# Substitutions in an antibody Fv against a putative Se/S carrier protein-like domain

The binder covers a surface formed by a helix, the neighbouring strands and the C-terminus of its target, a putative Se/S carrier protein-like domain-containing protein from Clostridiaceae. All structures and effects described here are computed predictions, plausible but not verified by experiment.

Target sequence: MEEKYLAVFASYTHTSMLNRKLRDMKVESEIISTPSKISVGCSRSVKFNASDYNTVIQIINQNNLSCRGIFGKVTYKGYITYVFV

Starting Fv: VH: EVQLQESGPSLVKPSQTLSLTCSVTGDSMNSLYWSWIRKFPGNKLEYMGYIHLNDYTNYHPSLKSRISITRDTSKNQHYLQLSSVTTEDTATYYCANGPLQYWGEGTLVTVSA VL: DIVLTQSPATLSVTPGDSVSLSCRASQSVYTVLHWYQQKSHESPRLLIKYATILQSGIPSRFSGSGSGTDFTLSINSVETEDFGMYFCQQSADFPFTFGGGTKLEIK

Predicted complex (target, then binder):
Amino acid sequence: MEEKYLAVFASYTHTSMLNRKLRDMKVESEIISTPSKISVGCSRSVKFNASDYNTVIQIINQNNLSCRGIFGKVTYKGYITYVFV
Amino acid sequence: EVQLQESGPSLVKPSQTLSLTCSVTGDSMNSLYWSWIRKFPGNKLEYMGYIHLNDYTNYHPSLKSRISITRDTSKNQHYLQLSSVTTEDTATYYCANGPLQYWGEGTLVTVSA
Amino acid sequence: DIVLTQSPATLSVTPGDSVSLSCRASQSVYTVLHWYQQKSHESPRLLIKYATILQSGIPSRFSGSGSGTDFTLSINSVETEDFGMYFCQQSADFPFTFGGGTKLEIK
Repeated sequence: MEEKYLAVFASYTHTSMLNRKLRDMKVESEIISTPSKISVGCSRSVKFNASDYNTVIQIINQNNLSCRGIFGKVTYKGYITYVFV
Repeated sequence: EVQLQESGPSLVKPSQTLSLTCSVTGDSMNSLYWSWIRKFPGNKLEYMGYIHLNDYTNYHPSLKSRISITRDTSKNQHYLQLSSVTTEDTATYYCANGPLQYWGEGTLVTVSA
Repeated sequence: DIVLTQSPATLSVTPGDSVSLSCRASQSVYTVLHWYQQKSHESPRLLIKYATILQSGIPSRFSGSGSGTDFTLSINSVETEDFGMYFCQQSADFPFTFGGGTKLEIK
């Protein structure tokens, strides 16, 4: 099962830019609504496979994207939350 | 693998600004953020805050009015400034990577008249 | 802020004893609880992440258990290099917080 991470940014412009660059590289990604438990950043986030973490970081660094965090999903007795990675 | 080292003065007078530098060596390419932690006399640890990519910061609410964390990526350094210090700020100060896996050696800062 | 309460404050043992250290959270931190060791004049050393995941290079005599609000660090057959302070830390919610520590000392 492929573990997913969320990249959260200060703005939708940066959210959209990461998603576009990943899609141009044929890297699976999706813009989703930021979970309410994540209290920082834009209401839209980029969901991506955890295995692509390093690629995402490189894009963020190379383009000076305003990343507020990357979050991992934690499932606990059927309850879902998100934690800072 | 990342190595961190704190540097700065070991003695600061009340009301002054405490300023520390964290120097990072090794492969920091996959690090998202950098943390500052302090340990008070009596072994109490406090997570002070972090600086993330593109200089986004998040600070412990009790410190928010006095703390500044900044960085210089060209030097692989990040900095802690804590203004208006009192004797209650006497502690060993650590820098660490975001997930607190790699810690610096720590530096004792004493605030005394 | 999530308060982490560690007990006992001090645990005096003879090498070879097996021990358990407790960490209790004021609200659920799910499994997002980490354990550190700090020996005299050293920096904290990460032992366990996410309640149960033993970190690379940490001896297998260390193990972690628990979830929600109640967590345990266990050391099977304490060795002389194990004496020092042990801290739990949560990163489920900001600000991240540490427990008050347990001092493991020689009897």

Binder residues are labelled HC (heavy chain) or LC (light chain), and unlabelled residues belong to the target. Numbering is sequential along each chain and follows no antibody scheme. Each variant is built on and compared with the reference, the best design so far, which stays in place unless a variant improves on it.

## HC M29L + HC Y56E

HC Met29 in CDR-H1 grazes Asn61, and HC Tyr56 in CDR-H2 packs against Arg68. Together, the substitutions leave the predicted interaction essentially unchanged. HC Leu29 contacts Asn61 and Gln62, and HC Glu56 forms a salt bridge with Arg68. Losses elsewhere, including the hydrogen bond from HC Asn54 to the Leu65 backbone, may offset these gains.

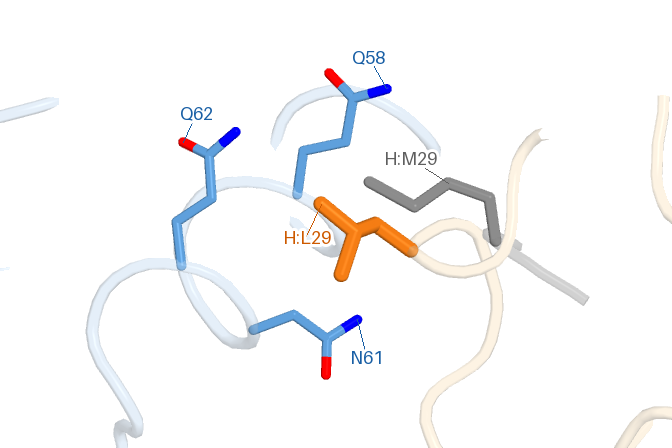
HC M29L near Gln58, Asn61 and Gln62, with the old side chain gray, the new one orange and target residues blue. Each close-up shows one of several predicted models, with close polar atoms joined by dashes; the text counts only contacts that most of the models share.

## HC Y56F

This substitution removes the hydroxyl from the ring lying against Arg68. The modelled grip neither tightens nor loosens appreciably. HC Phe56 keeps the contact, suggesting that the hydroxyl contributes little.

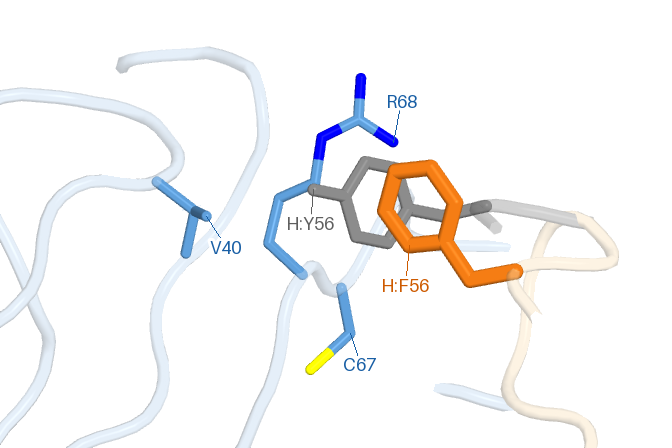
HC Y56F near Val40, Cys67 and Arg68.

## LC T31V + LC A92W

LC Thr31 in CDR-L1 lightly touches Val74 and Tyr76, while LC Ala92 in CDR-L3 grazes Val83. The pair is expected to lower affinity sharply. No reliable pose emerges, so the cause is uncertain: tryptophan may be too bulky, or the threonine hydroxyl may matter.

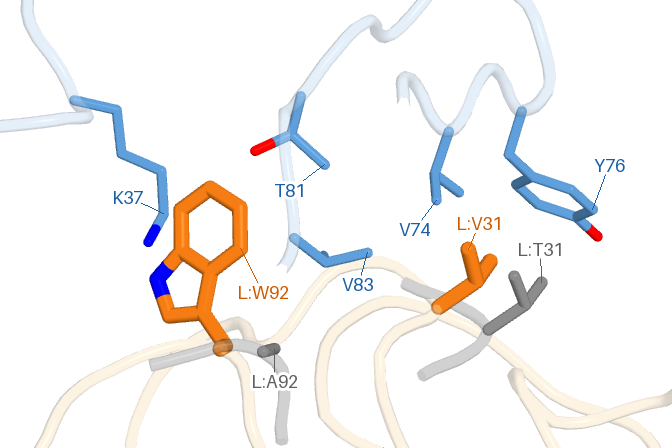
LC T31V + LC A92W near Lys37, Val74, Tyr76, Thr81 and Val83.

## HC Y33F + LC Y30F

HC Tyr33 in CDR-H1 rests on Phe84 and Val85. LC Tyr30 in CDR-L1 lies against Tyr76, Tyr79 and Thr81 and hydrogen-bonds to Tyr79. Removing both hydroxyls makes predicted binding weaker. The complex cannot be placed with confidence, and neither substitution can be singled out.

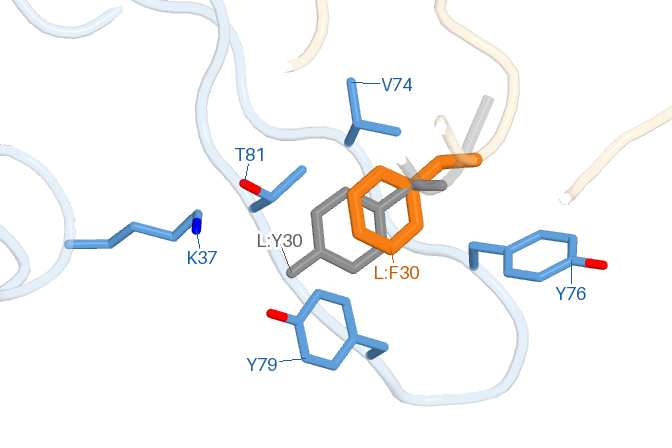
LC Y30F near Val74, Tyr76, Tyr79 and Thr81.

## HC H52F

HC His52 in CDR-H2 sits against Cys67, Gly69 and Phe84. With phenylalanine here, binding is expected to increase, and the variant becomes the reference. HC Phe52 keeps those contacts and adds Arg68, while HC Tyr33 gains a hydrogen bond to the Val85 backbone. A larger, nonpolar ring probably suits this mostly hydrophobic patch better than imidazole.

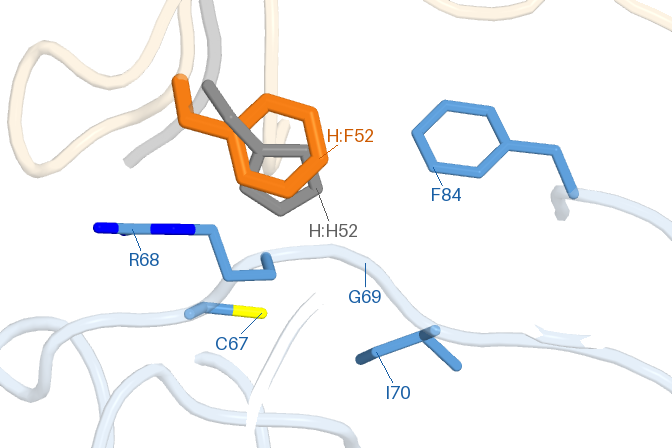
HC H52F near Cys67, Arg68, Gly69, Ile70 and Phe84.

## HC Y50T

HC Tyr50 in CDR-H2 packs against Phe84. The binder bearing threonine is predicted to perform much like the reference. HC Thr50 makes no lasting contact, so the ring appears dispensable, perhaps because other binder aromatics also cover Phe84.

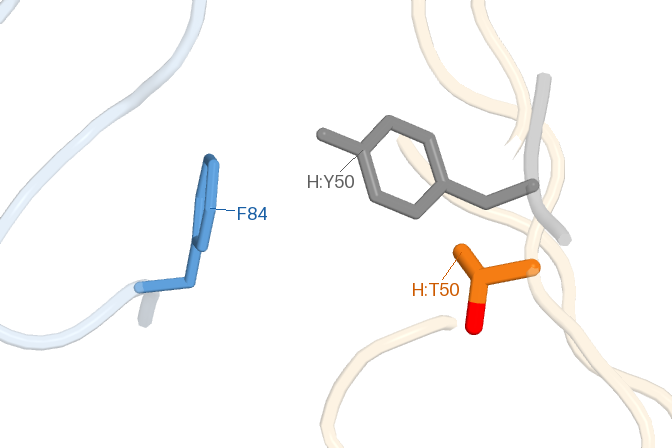
HC Y50T near Phe84.

## HC Y33L

HC Tyr33 now combines packing on Phe84 and Val85 with a hydrogen bond to the Val85 backbone. Leucine weakens the predicted interaction. It only brushes Val85, and probably lacks both the reach and the polar tip that this position uses.

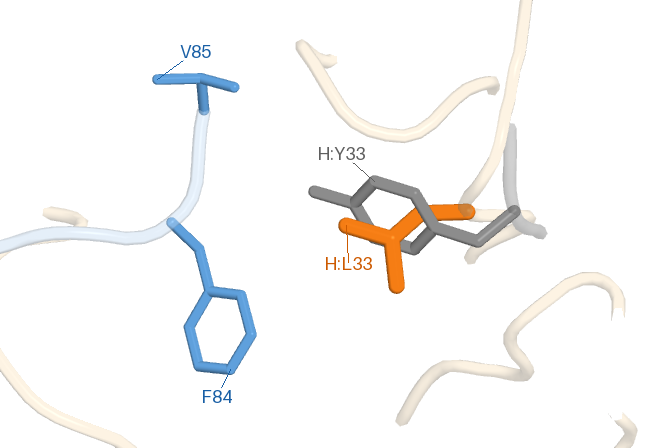
HC Y33L near Phe84 and Val85.

## HC Y33F

Phenylalanine keeps the ring that meets Phe84 and Val85 and removes only the hydroxyl. The modelled grip loosens. The hydrogen bond disappears and both contacts become marginal, suggesting that the hydroxyl helps hold the ring against the target.

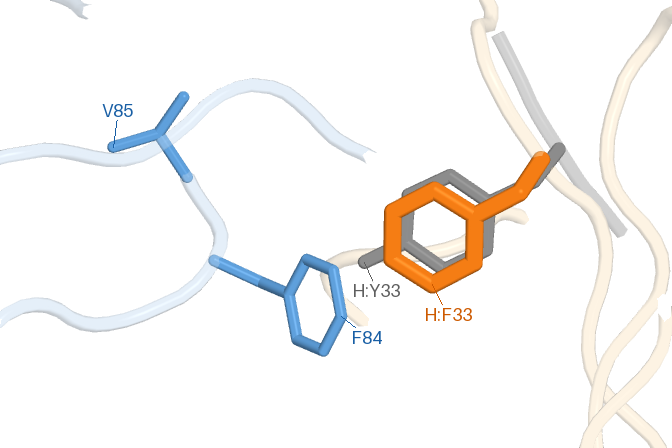
HC Y33F near Phe84 and Val85.

## HC Y56W

A larger ring replaces HC Tyr56 against Arg68. This is expected to leave affinity about intact. HC Trp56 still packs on Arg68, although LC Phe96 loses Phe84. The position seems tolerant, with no benefit from extra aromatic surface.

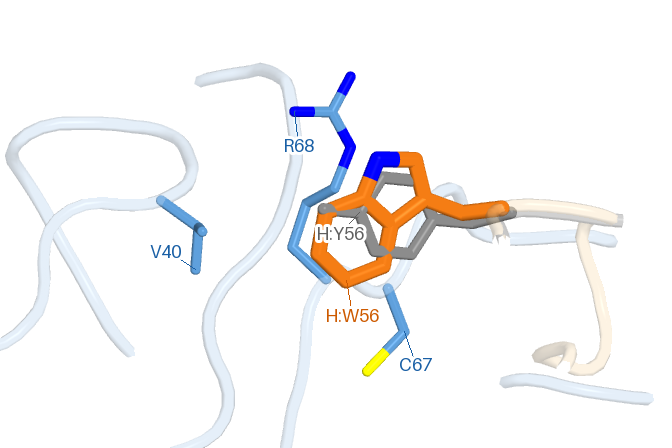
HC Y56W near Val40, Cys67 and Arg68.

## HC L53S + LC Y30N

HC Leu53 in CDR-H2 contacts Asn61, and LC Tyr30 covers Val74, Tyr76, Tyr79 and Thr81. Small polar replacements at both sites make predicted binding much weaker. No dependable pose is obtained. Loss of nonpolar surface is a plausible cause, but the share of each site is unknown.

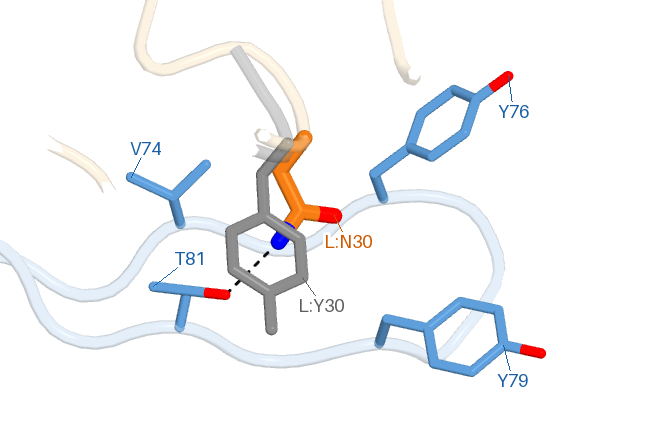
LC Y30N near Val74, Tyr76, Tyr79 and Thr81.

## HC N54S + LC I53T

HC Asn54 touches Ser66 and hydrogen-bonds to the Cys67 backbone, while LC Ile53 in CDR-L2 has no lasting target contact. Binding is expected to increase with this pair, which joins the reference. HC Ser54 preserves both interactions, and LC Thr53 stays clear of the target. HC Met29 and HC Ser31 gain backbone hydrogen bonds to Asn61. These may reflect better seating on the helix, though neither substitution can be credited alone.

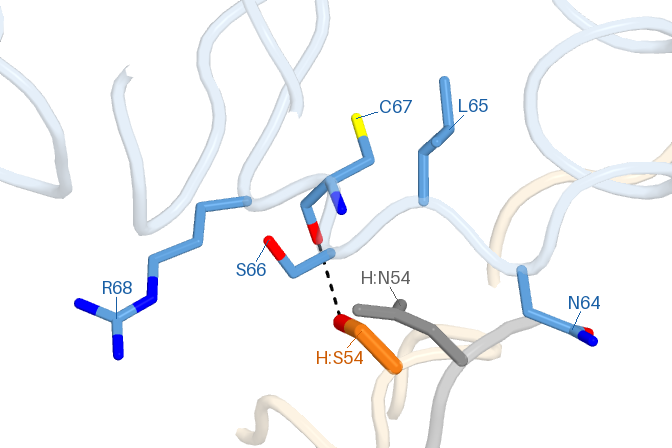
HC N54S near Asn64, Leu65, Ser66, Cys67 and Arg68.

## HC L53I + LC T31A

HC Leu53 packs against Asn61, and LC Thr31 grazes Val74. The binder bearing both substitutions is predicted to fall far short of the reference. HC Ile53 scarcely reaches Asn61, and LC Ala31 has no steady contact. Hydrogen bonds from HC Asn30 to Gln58 and from HC Ser31 to Asn61 vanish, suggesting a disturbed fit along the helix.

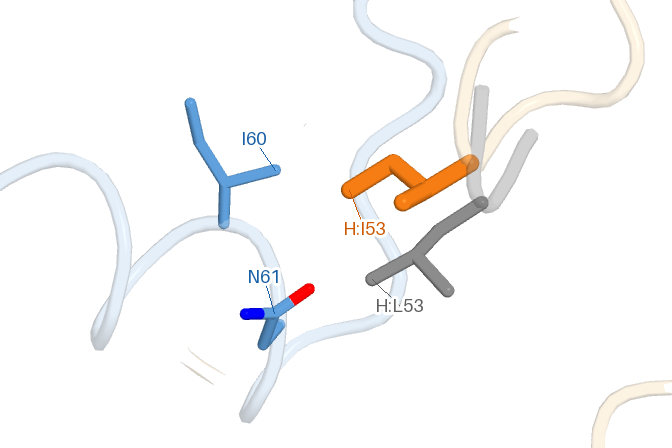
HC L53I near Ile60 and Asn61.

## LC V32I

LC Val32 in CDR-L1 sits against Val83. Lengthening it to isoleucine weakens the predicted interaction. LC Ile32 keeps Val83 and adds Val74, so the contacts do not explain the decline, although crowding is possible.

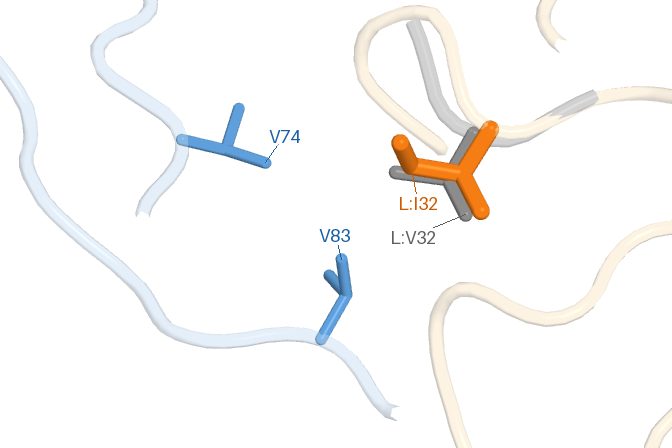
LC V32I near Val74 and Val83.

## HC L53I

Here the leucine against Asn61 is the only residue replaced. The modelled grip loosens, though less than with LC T31A included. HC Ile53 contacts Ile60 and Asn61, but HC Leu32 loses Ile60 and HC Ser31 loses its hydrogen bond to Asn61. In this setting, branching nearer the backbone may displace the neighbouring CDR-H1.

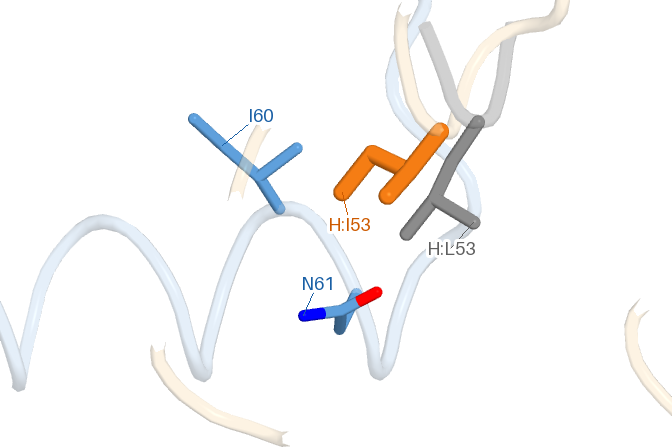
HC L53I near Ile60 and Asn61.

## HC D55G + LC T31A

HC Asp55 in CDR-H2 makes no persistent target contact, and LC Thr31 lightly touches Val74. The pair is expected to lower affinity greatly. HC Gly55 stays out of contact, LC Ala31 brushes Tyr76, and the CDR-H1 hydrogen bonds to Gln58 and Asn61 from HC Asn30 and HC Ser31 are lost. LC T31A again accompanies a large decline, but glycine could also make CDR-H2 too flexible.

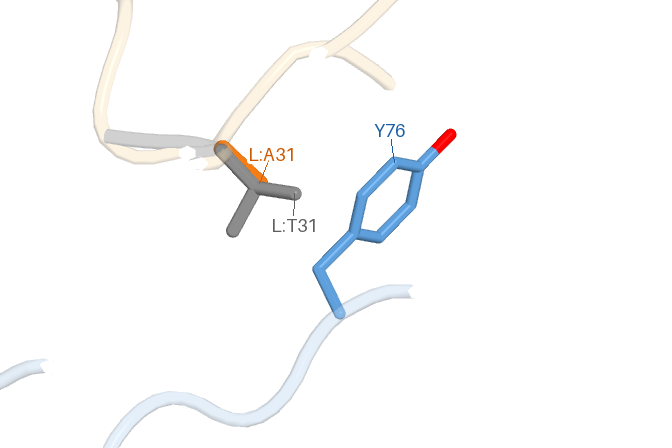
LC T31A near Tyr76, with the old binder superimposed on the new pose.

## HC N30R + HC L53I

HC Asn30 hydrogen-bonds to Gln58, and HC Leu53 rests on Asn61. Replacing both makes predicted binding much weaker. HC Arg30 only skims the target's Tyr53 and Asn54, HC Ile53 meets Ile60 and Asn61, and the CDR-H1 hydrogen bonds to Gln58 and Asn61 disappear. The decline exceeds that of HC L53I alone, suggesting that the long arginine is a poor substitute for a short polar partner of Gln58.

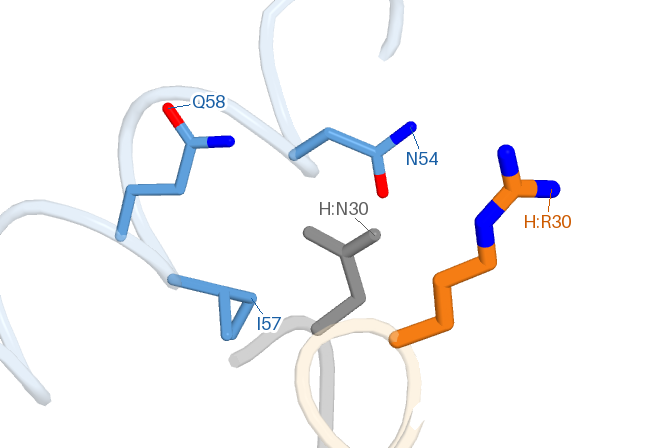
HC N30R near the target's Asn54, Ile57 and Gln58.

## HC L53I + HC G98I

HC Leu53 contacts Asn61, while HC Gly98 in CDR-H3 has no steady contact. Binding is expected to increase, and both substitutions enter the reference. HC Ile98 packs against Phe84, and HC Ile53 shifts to Ile57. HC Leu32 regains Tyr53 and HC Tyr33 hydrogen-bonds to the Ile70 backbone, while the CDR-H1 bonds to Gln58 and Asn61 are lost.

Because HC L53I alone is unfavourable on the same reference, the gain probably depends on HC G98I. Its new hydrophobic contact may reseat the binder in a way that accommodates HC Ile53.

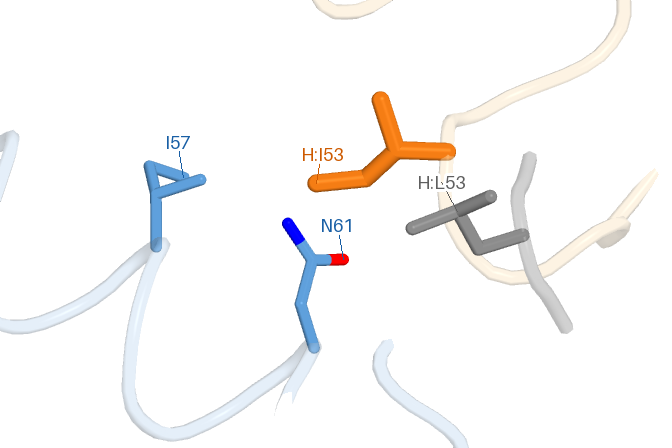
HC L53I near Ile57 and Asn61.

## HC M29K + LC Y30I

HC Met29 now has no lasting contact. LC Tyr30 packs against Tyr76, Tyr79 and Thr81 and hydrogen-bonds to Lys37. The binder bearing this pair is predicted to outperform the reference and replaces it. HC Lys29 grazes Tyr53, and LC Ile30 keeps the packing without the hydrogen bond. An aliphatic side chain therefore seems sufficient at LC position 30, but the contacts do not show which substitution provides the gain.

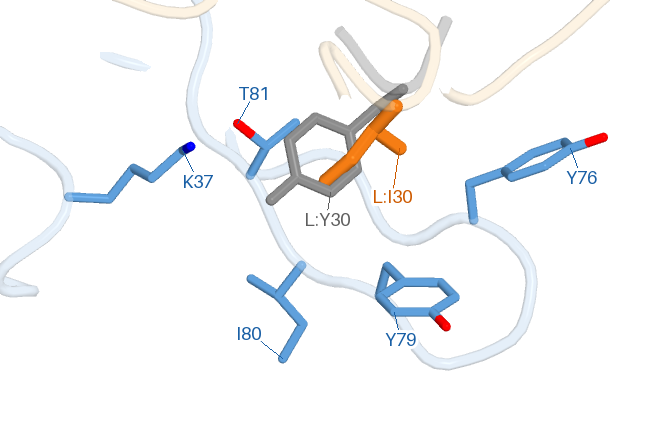
LC Y30I near Lys37, Tyr76, Tyr79, Ile80 and Thr81.

## The final design and the target's preferences

The best design carries HC M29K + HC H52F + HC L53I + HC N54S + HC G98I + LC Y30I + LC I53T. It is predicted to bind far better than the starting Fv, and its interface is modelled with confidence.

Final Fv: VH: EVQLQESGPSLVKPSQTLSLTCSVTGDSKNSLYWSWIRKFPGNKLEYMGYIFISDYTNYHPSLKSRISITRDTSKNQHYLQLSSVTTEDTATYYCANIPLQYWGEGTLVTVSA VL: DIVLTQSPATLSVTPGDSVSLSCRASQSVITVLHWYQQKSHESPRLLIKYATTLQSGIPSRFSGSGSGTDFTLSINSVETEDFGMYFCQQSADFPFTFGGGTKLEIK

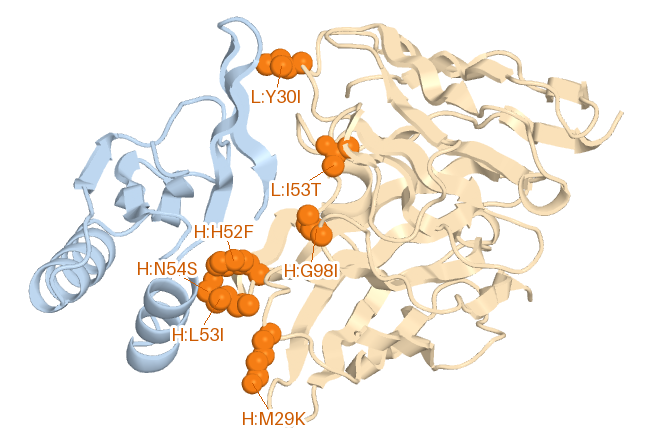
The final complex, with the target pale blue, the binder pale orange and side chains that differ from the start as orange spheres.

The predictions favor a largely hydrophobic interface with a few hydrogen bonds to the target backbone. Phe84 is central, contacted by HC Tyr33, HC Tyr50, HC Ile98 and LC Phe96. The stretch from Cys67 to Ile70 suits a nonpolar ring at HC 52, a tyrosine with its hydroxyl at HC 33, and a small hydrogen-bonding residue at HC 54. Aliphatic side chains at HC 32 and HC 53 cover the helix around Ile57, with isoleucine at HC 53 favored only alongside HC Ile98. Tyr76, Tyr79 and Thr81 take a hydrophobic side chain at LC 30, and Val83 pairs better with valine than isoleucine at LC 32. HC 50 and HC 56 tolerate change without evident gain.

The predictions argue against phenylalanine or leucine at HC 33. With less certainty, since these changes appear only in combinations, they also disfavor replacing LC Thr31, placing tryptophan at LC 92, arginine at HC 30 or glycine at HC 55, and making HC 53 and LC 30 small and polar.